Engineer: The target is a bacterial thioesterase domain-containing protein: MKDVFKNLVPPPTAQLLGWELIDVDVEQGTIRIAFHPDERMLNPHGTVQGGIVAAMLDDTMVPALYALTGGQYLASTIDLNVSFIRPVQPGRVIAEGRVVNRGRSVVFMEAELLSEDGKLLARATSSGIPIELAK

The starting antibody Fv, numbered sequentially along each chain, is: VH: EVQLVQSGAEVKKPGSSVKVSCKASGGSFSGRRISWVRQAPGQGLEWMGGIVPFLDTTNYAQKFQGRVTITADESTSTAYMELSSLRSEDTAVYYCARRGSLLISGSGSWGQGTLVTVSS VL: NFMLTQPHSVSESPGKTVTISCTRSSGDFGDQFLYWYQQRPGSAPTTVIYRGSKRPSGVPDRFSGSIDSSSNSASLTISGLKTEDEADYYCQSIDLANDLDVFGGGTKLTVL

Predicted structure:
Amino acid sequence: MKDVFKNLVPPPTAQLLGWELIDVDVEQGTIRIAFHPDERMLNPHGTVQGGIVAAMLDDTMVPALYALTGGQYLASTIDLNVSFIRPVQPGRVIAEGRVVNRGRSVVFMEAELLSEDGKLLARATSSGIPIELAK
Amino acid sequence: EVQLVQSGAEVKKPGSSVKVSCKASGGSFSGRRISWVRQAPGQGLEWMGGIVPFLDTTNYAQKFQGRVTITADESTSTAYMELSSLRSEDTAVYYCARRGSLLISGSGSWGQGTLVTVSS
Amino acid sequence: NFMLTQPHSVSESPGKTVTISCTRSSGDFGDQFLYWYQQRPGSAPTTVIYRGSKRPSGVPDRFSGSIDSSSNSASLTISGLKTEDEADYYCQSIDLANDLDVFGGGTKLTVL
Repeated sequence: MKDVFKNLVPPPTAQLLGWELIDVDVEQGTIRIAFHPDERMLNPHGTVQGGIVAAMLDDTMVPALYALTGGQYLASTIDLNVSFIRPVQPGRVIAEGRVVNRGRSVVFMEAELLSEDGKLLARATSSGIPIELAK
Repeated sequence: EVQLVQSGAEVKKPGSSVKVSCKASGGSFSGRRISWVRQAPGQGLEWMGGIVPFLDTTNYAQKFQGRVTITADESTSTAYMELSSLRSEDTAVYYCARRGSLLISGSGSWGQGTLVTVSS
Repeated sequence: NFMLTQPHSVSESPGKTVTISCTRSSGDFGDQFLYWYQQRPGSAPTTVIYRGSKRPSGVPDRFSGSIDSSSNSASLTISGLKTEDEADYYCQSIDLANDLDVFGGGTKLTVL
């Protein structure tokens, strides 16, 4: 199970968002990711746009399934439900995601976005179709 | 629930090294960060460093940089902490600990502690 | 880099309520990385609070945690104090900028 991320070429969205793996727990199906939203991603009020926050949360939950399955599956998102709790400033932010339930046809996931000092910024739930990666 | 079982007490001479083991049982070893924390007699808890076994990444407290090496062996579900150039002030109980997840019950686990005594 | 400061000791009578403070020296105190540990003599620490205010299974609800943003401090509150609560208590947080765990100095609770 280790090294599933070591040789992975990050997708363009992960590179755009500054995606950085911090921690993973394969037994619990959890993952912790840093993101680095910058001035390109701000709304007119000077905070990170809600759609970008949603993208960071989605890019936390999908890799949780990838890690849990040893690199065998990615989730194809069916829905994504986000609660925006505090404004997100540009700079480093931390997300934790987990696989809540993995069925044969549908996976359910959740995530939270945190400031670097530990304040809850946003949370999400999602469901998706597990897509097996080609061998 | 994972349990952390550490190696037994050791008596060491100044200038030598000690390697303490921390074996995970009853749960998964890889994936979660394992930290090493020591406690000198009558003193508080002092974080030394940690490892994420899945990523094979380490981080050390500045005080111990250059003297401490933390490793993990996934095949035996065991983490190790080696402290070199021992001094009398390194006499302490050494603990390993795992943090829980934020999204699941996050209580974590502590090993029972390993007393290391440094004396001439 | 920040430090966590706790009082050295506190004391209170059985049945009463005690509060142990943990003050962060710089930067805002977020609750999601805040832990409290209990350590009885001769034993390893055990977690009594995580994520600032949550209790692990088996920890009585008379243990509670809170954060006061105006004073940049956290508090562990133990109500209905029992003699078995006599222990050392540590707060712990994470310095994510430097990837470090930060412990408070510890507070000795005496139940008189």

Analyst: All structures and binding effects here are computed, not measured.

Engineer: True or false: the variant with heavy-chain I104D and light-chain R51P binds less tightly than the start.

Analyst: True, far less tightly in the prediction. Heavy-chain Ile104 rests against target Gln28, Thr30 and Arg98, and light-chain Arg51 forms a salt bridge with target Glu112. The variant cannot be placed reliably. Losing either the packing or the charge pair could be responsible.

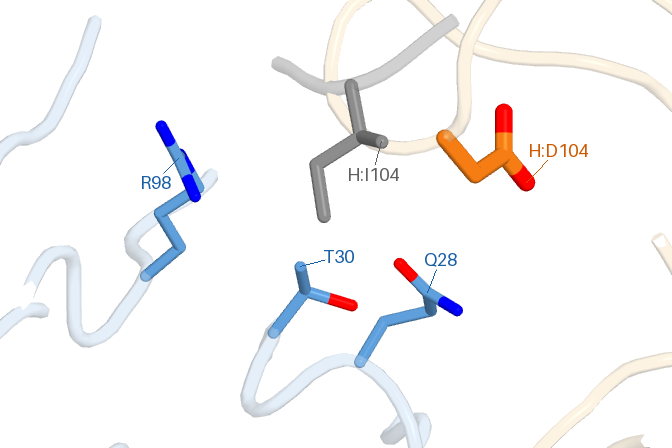
Heavy-chain I104D beside target Gln28, Thr30 and Arg98, with the old side chain gray, the new orange and target residues blue. These views use one predicted model apiece and draw its polar contacts as dashes; the text goes by what most predictions agree on, which may be fewer bonds.

Engineer: Does the variant with heavy-chain F54L and light-chain D28E bind more tightly than the running best?

Analyst: No, about as tightly in the model, so neither mutation stays. Heavy-chain Phe54 lies against target Met1, Lys2, Phe5, Val24 and Val26, a patch leucine only grazes. Light-chain Glu28 keeps the salt bridge to target Lys119 and remains near the like-charged Asp117. New packing between heavy-chain Leu102 and target Leu114 may offset the lost contact.

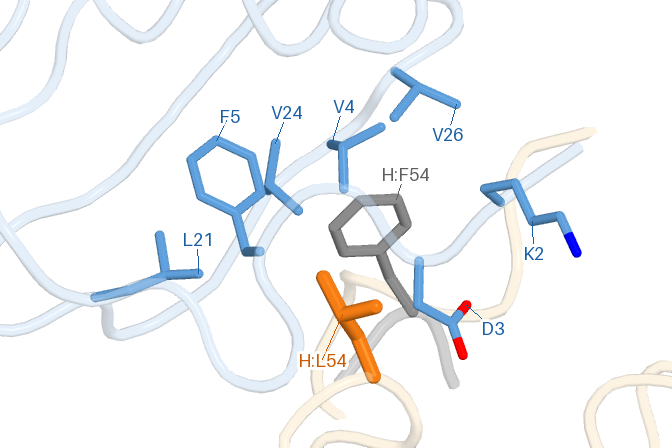
Heavy-chain F54L near target Phe5, Val24 and Val26.

Engineer: Can you tell me how binding shifts, if at all, with light-chain G30E?

Analyst: Predicted binding shifts sharply downward. Light-chain Gly30 makes a backbone-to-backbone hydrogen bond with target Asp117, and the variant has no dependable pose. Glutamate may repel that aspartate or disturb a loop shape that needs glycine.

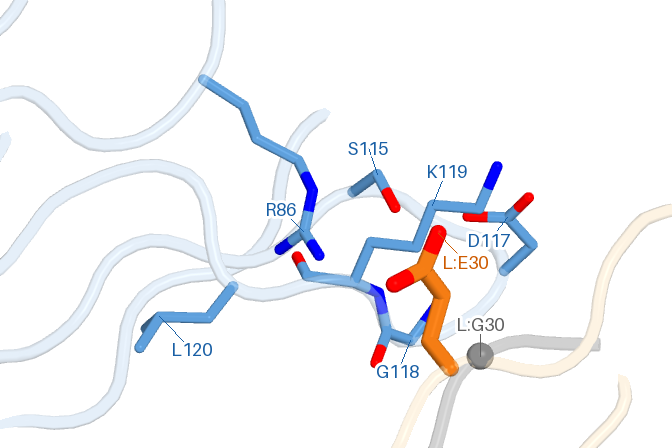
Light-chain G30E near target Asp117, Gly118 and Lys119.

Engineer: Do light-chain D28S, Q32N and L96Y bring about stronger binding?

Analyst: Yes, stronger binding is predicted, and this becomes the running best. Light-chain Ser28 trades the salt bridge for hydrogen bonds to target Asp117 and Lys119, probably easing repulsion. Light-chain Asn32 adds a hydrogen bond to the backbone of target Gly118, although light-chain Asp31 loses its own. Light-chain Tyr96 keeps leucine's packing against target Ile94 and Glu116, reaches Ile22, and hydrogen-bonds to target Arg32 and, through its backbone, Arg92. No single mutation can take the credit.

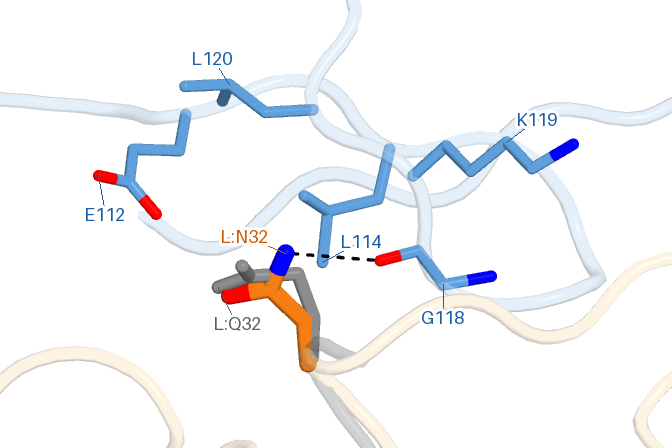
Light-chain Q32N near target Leu114 and Gly118.

Engineer: Does light-chain Y96I leave binding intact?

Analyst: No, it badly impairs modelled binding, leaving no trustworthy pose. Isoleucine lacks the ring and hydroxyl, so tyrosine's broad packing and its bond to target Arg32 probably matter.

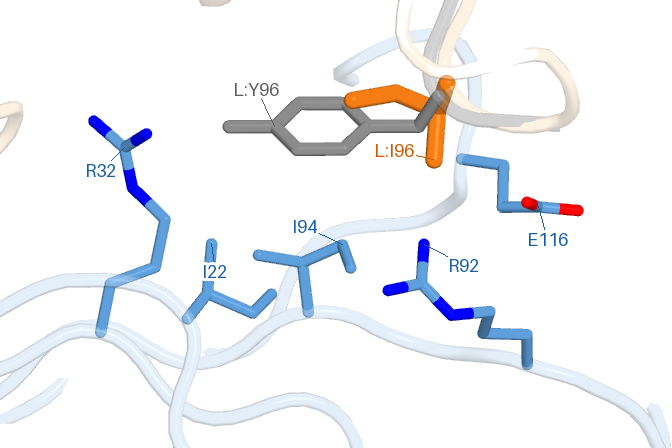
Light-chain Y96I near target Ile22, Arg32 and Ile94.

Engineer: What's the verdict on light-chain N32D?

Analyst: Unfavorable, with much weaker predicted binding and an uncertain pose. Light-chain Asn32 sits against target Leu114 and bonds to the Gly118 backbone. Aspartate is similar in size, but its side chain cannot donate a hydrogen bond, and its charge may be unwelcome near target Glu112.

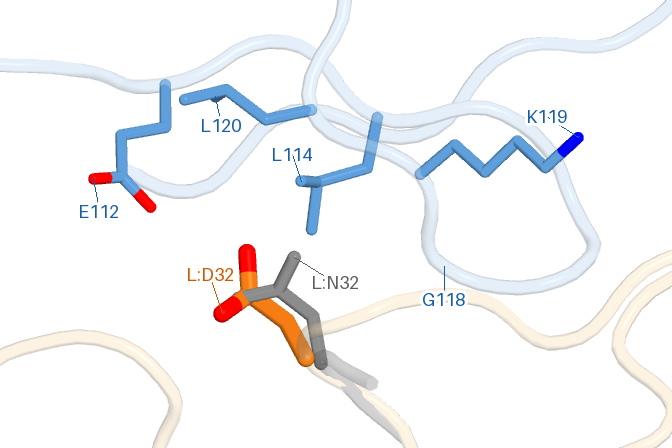
Light-chain N32D near target Glu112, Leu114 and Gly118.

Engineer: True or false: the variant with heavy-chain S28T and light-chain A97E binds less tightly than the running best.

Analyst: False; it is predicted to bind more tightly, and both mutations carry forward. Heavy-chain Thr28 keeps serine's backbone hydrogen bond to target Glu27 and adds one from its side chain. Heavy-chain Arg32 also picks up a backbone bond with target Val24. Light-chain Glu97, like alanine, only brushes target Glu116, though its contribution cannot be separated out.

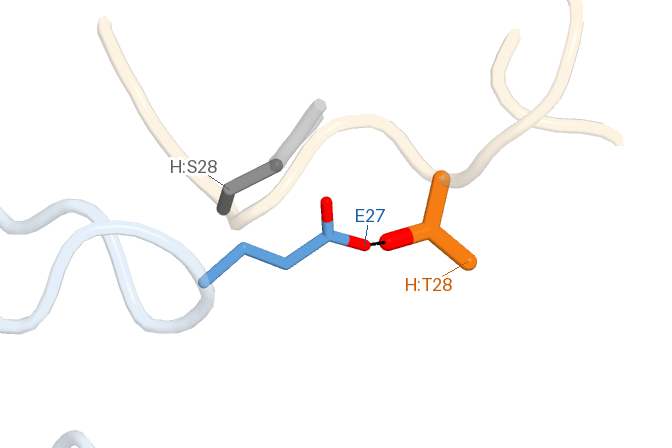
Heavy-chain S28T beside target Glu27.

Engineer: Does the heavy-chain L103K variant bind more tightly than the running best?

Analyst: No, far less tightly in the model. Leucine lies across target Glu96, Gly97, Arg98 and Glu112. Lysine gains a salt bridge to Glu112 but loses the Gly97 contact, and heavy-chain Val52 comes off target Asp23. The charge pair may not repay the cost of stripping water from lysine.

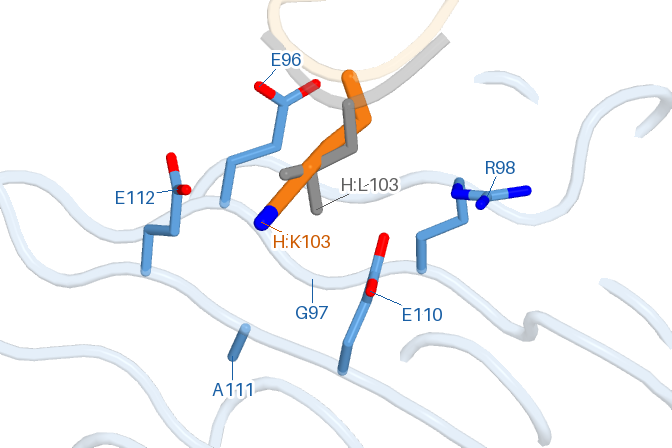
Heavy-chain L103K near target Glu96, Gly97, Arg98 and Glu112.

Engineer: How does binding shift, if at all, with heavy-chain V52I?

Analyst: Computed binding falls steeply. Valine sits against target Asp23, and with isoleucine no reliable pose emerges. The extra carbon may crowd a tight space.

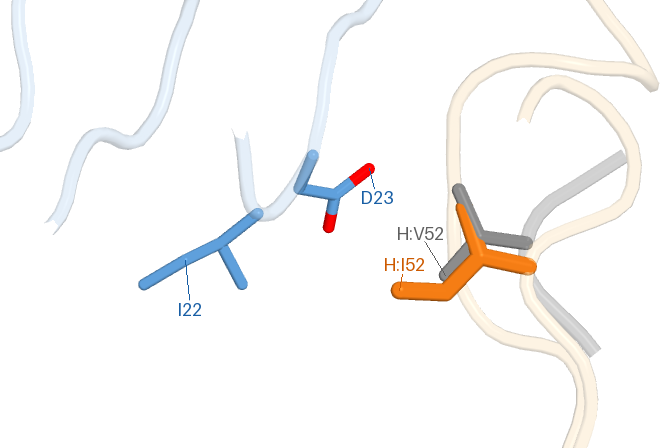
Heavy-chain V52I beside target Ile22 and Asp23.

Engineer: Do heavy-chain R33K and S101Y bring about stronger binding?

Analyst: No, predicted binding weakens greatly. Heavy-chain Lys33 preserves the backbone bond to target Asp23. Where serine only skims the surface, heavy-chain Tyr101 contacts target Asp25, Gln28 and Thr30, hydrogen-bonding to Asp25. However, heavy-chain Arg32 loses its backbone bond with target Val24, which may outweigh those gains.

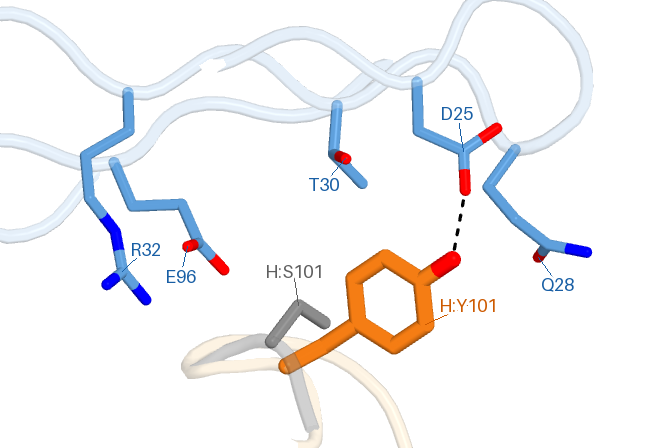
Heavy-chain S101Y near target Asp25, Gln28 and Thr30.

Engineer: Do heavy-chain V52N and R98K leave binding intact?

Analyst: Yes, essentially untouched in the prediction, and the running best stands. Heavy-chain Asn52 exchanges packing against target Asp23 for a hydrogen bond to the target's Ile22 backbone. Heavy-chain Lys98 gives up arginine's salt bridge to target Asp25, while heavy-chain Phe54 gains contact with target Asp3. These changes may cancel.

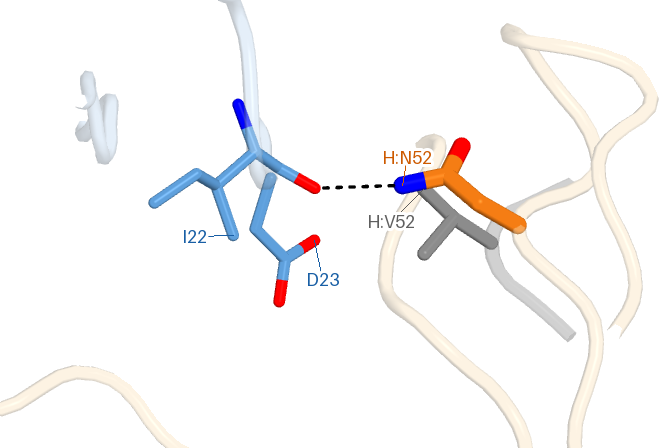
Heavy-chain V52N beside target Ile22 and Asp23.

Engineer: What's the verdict on heavy-chain L102D with light-chain S28D?

Analyst: Unfavorable, with far weaker modelled binding and no credible pose. Heavy-chain Leu102 rests on target Glu96 and Leu114, while light-chain Ser28 bonds to target Asp117 and Lys119. Each mutation would put a negative charge beside a target acid, so either could cause repulsion.

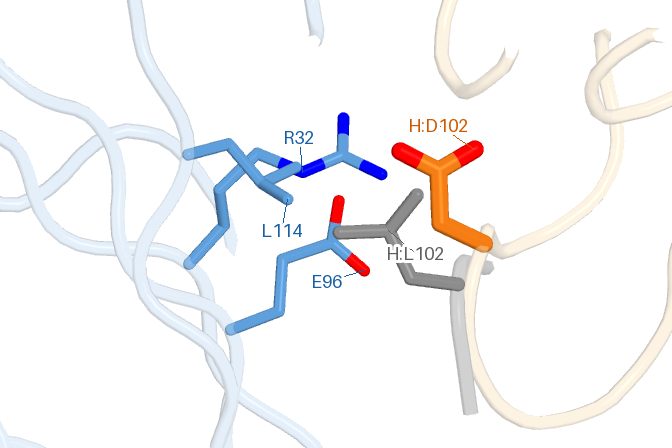
Heavy-chain L102D near target Arg32, Glu96 and Leu114.

Engineer: True or false: the heavy-chain V52Y variant binds less tightly than the running best.

Analyst: True, it is predicted to bind far less tightly. Tyrosine touches target Ile22 as well as Asp23, and heavy-chain Leu103 reaches target Glu110, so the contacts don't explain the drop. A size limit would fit the isoleucine and asparagine results too.

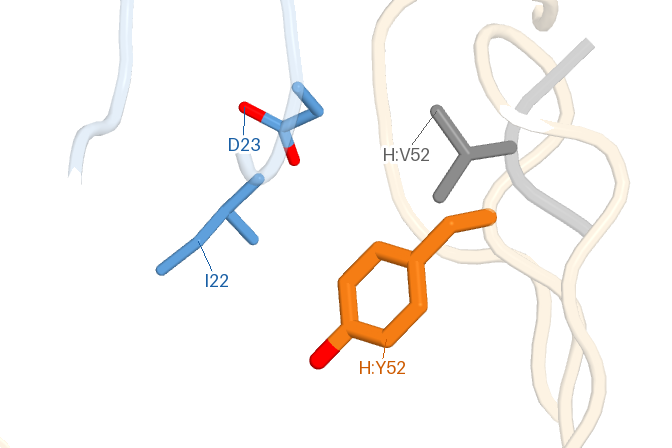
Heavy-chain V52Y beside target Ile22 and Asp23.

Engineer: Does the heavy-chain L102P variant bind more tightly?

Analyst: No, far less tightly by prediction, with no settled pose. Besides its packing, heavy-chain Leu102 hydrogen-bonds through its backbone to target Glu96. Proline has no amide hydrogen to donate and may also bend the loop.

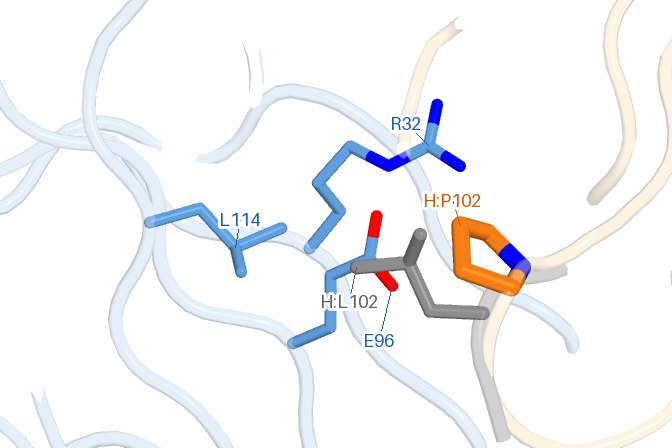
Heavy-chain L102P near target Glu96 and Leu114.

Engineer: Can you tell me how binding shifts, if at all, with light-chain N32S?

Analyst: Predicted binding shifts upward, making this the running best. Serine keeps asparagine's contacts with target Leu114 and Gly118. Elsewhere, heavy-chain Ser101 meets target Thr30, and heavy-chain Leu103 reaches target Glu110 and moves its backbone bond from target Glu96 to Arg98. Heavy-chain Thr28 loses its backbone bond to target Glu27, and light-chain Phe33 leaves target Glu116. The smaller side chain may let the interface settle better, but the local contacts don't show why.

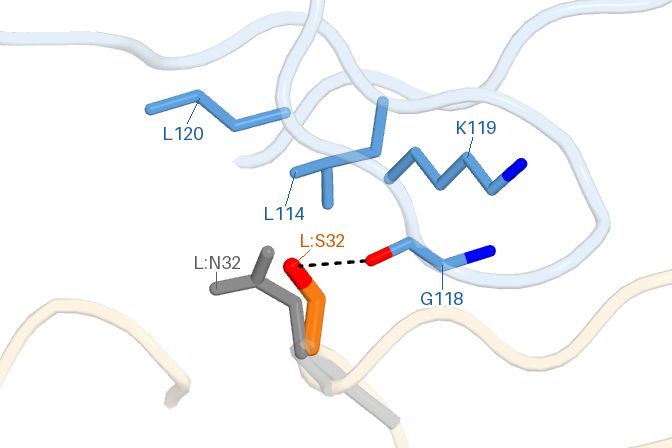
Light-chain N32S near target Leu114 and Gly118.

Engineer: Do heavy-chain L55Y and S101G with light-chain S32N bring about stronger binding?

Analyst: No, computed binding weakens severely, and the pose is unresolved. Heavy-chain Leu55 touches target Leu21, where tyrosine may be too bulky. Glycine removes heavy-chain Ser101's side chain, which contacts target Thr30 and bonds to Glu96. Light-chain S32N undoes the previous gain, but each mutation's share is unclear.

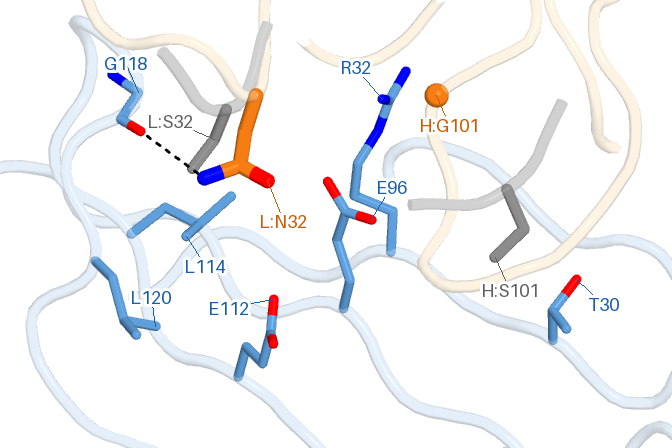
Light-chain S32N and heavy-chain S101G with target Thr30, Glu96, Leu114 and Gly118.

Engineer: Do light-chain S32F and F33Y leave binding intact?

Analyst: No, they greatly impair predicted binding. Light-chain Phe32 adds packing against target Glu112 and Leu120 but loses serine's side-chain bond to Gly118. Light-chain Tyr33 bonds to the backbone of target Ser115 but leaves Ile94. Heavy-chain Ser30 and Val52 also lose contacts with target Val26, Glu27 and Asp23, suggesting that the added bulk tilts the antibody.

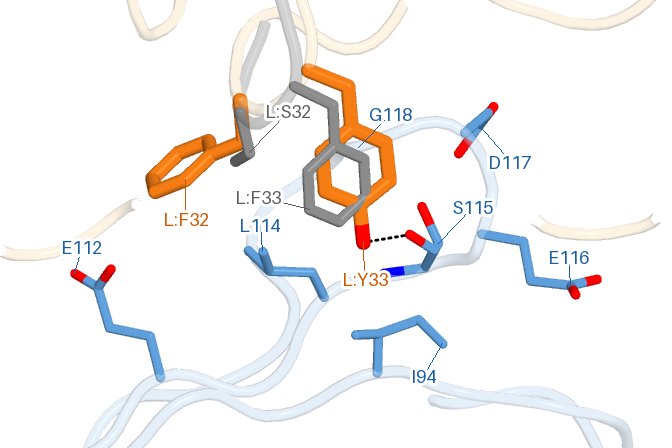
Light-chain S32F and F33Y near target Ile94, Leu114, Ser115 and Gly118.

Engineer: Which design is best overall?

Analyst: The one carrying heavy-chain S28T and light-chain D28S, Q32S, L96Y and A97E. It has a confidently modelled interface and is predicted to bind far better than the start: VH: EVQLVQSGAEVKKPGSSVKVSCKASGGTFSGRRISWVRQAPGQGLEWMGGIVPFLDTTNYAQKFQGRVTITADESTSTAYMELSSLRSEDTAVYYCARRGSLLISGSGSWGQGTLVTVSS VL: NFMLTQPHSVSESPGKTVTISCTRSSGSFGDSFLYWYQQRPGSAPTTVIYRGSKRPSGVPDRFSGSIDSSSNSASLTISGLKTEDEADYYCQSIDYENDLDVFGGGTKLTVL

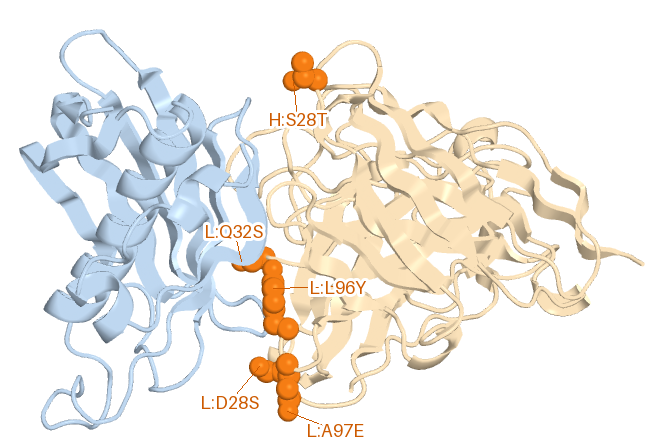
The final complex, with the target pale blue, the binder pale orange and side chains that differ from the start as orange spheres.

Engineer: What does this target want from a binder?

Analyst: The predictions favor nonpolar heavy-chain Leu102, Leu103 and Ile104 across the target strands bearing Thr30, Glu96 and Arg98, with backbone pairing from heavy-chain Arg32 to target Val24. Heavy-chain positions 54 and 55 suit hydrophobic side chains, and position 52 a compact one.

In the light chain, they favor Tyr96, Gly30 and a small, neutral hydrogen-bond donor at position 32, facing target Gly118. Light-chain Ser28 and Arg51 and heavy-chain Thr28 also look useful, though only combined mutations support them.

They disfavor new acids close to target Glu96, Glu112 or Asp117, lysine at heavy-chain 103, proline at heavy-chain 102, and extra bulk that adds contacts at the expense of backbone hydrogen bonds.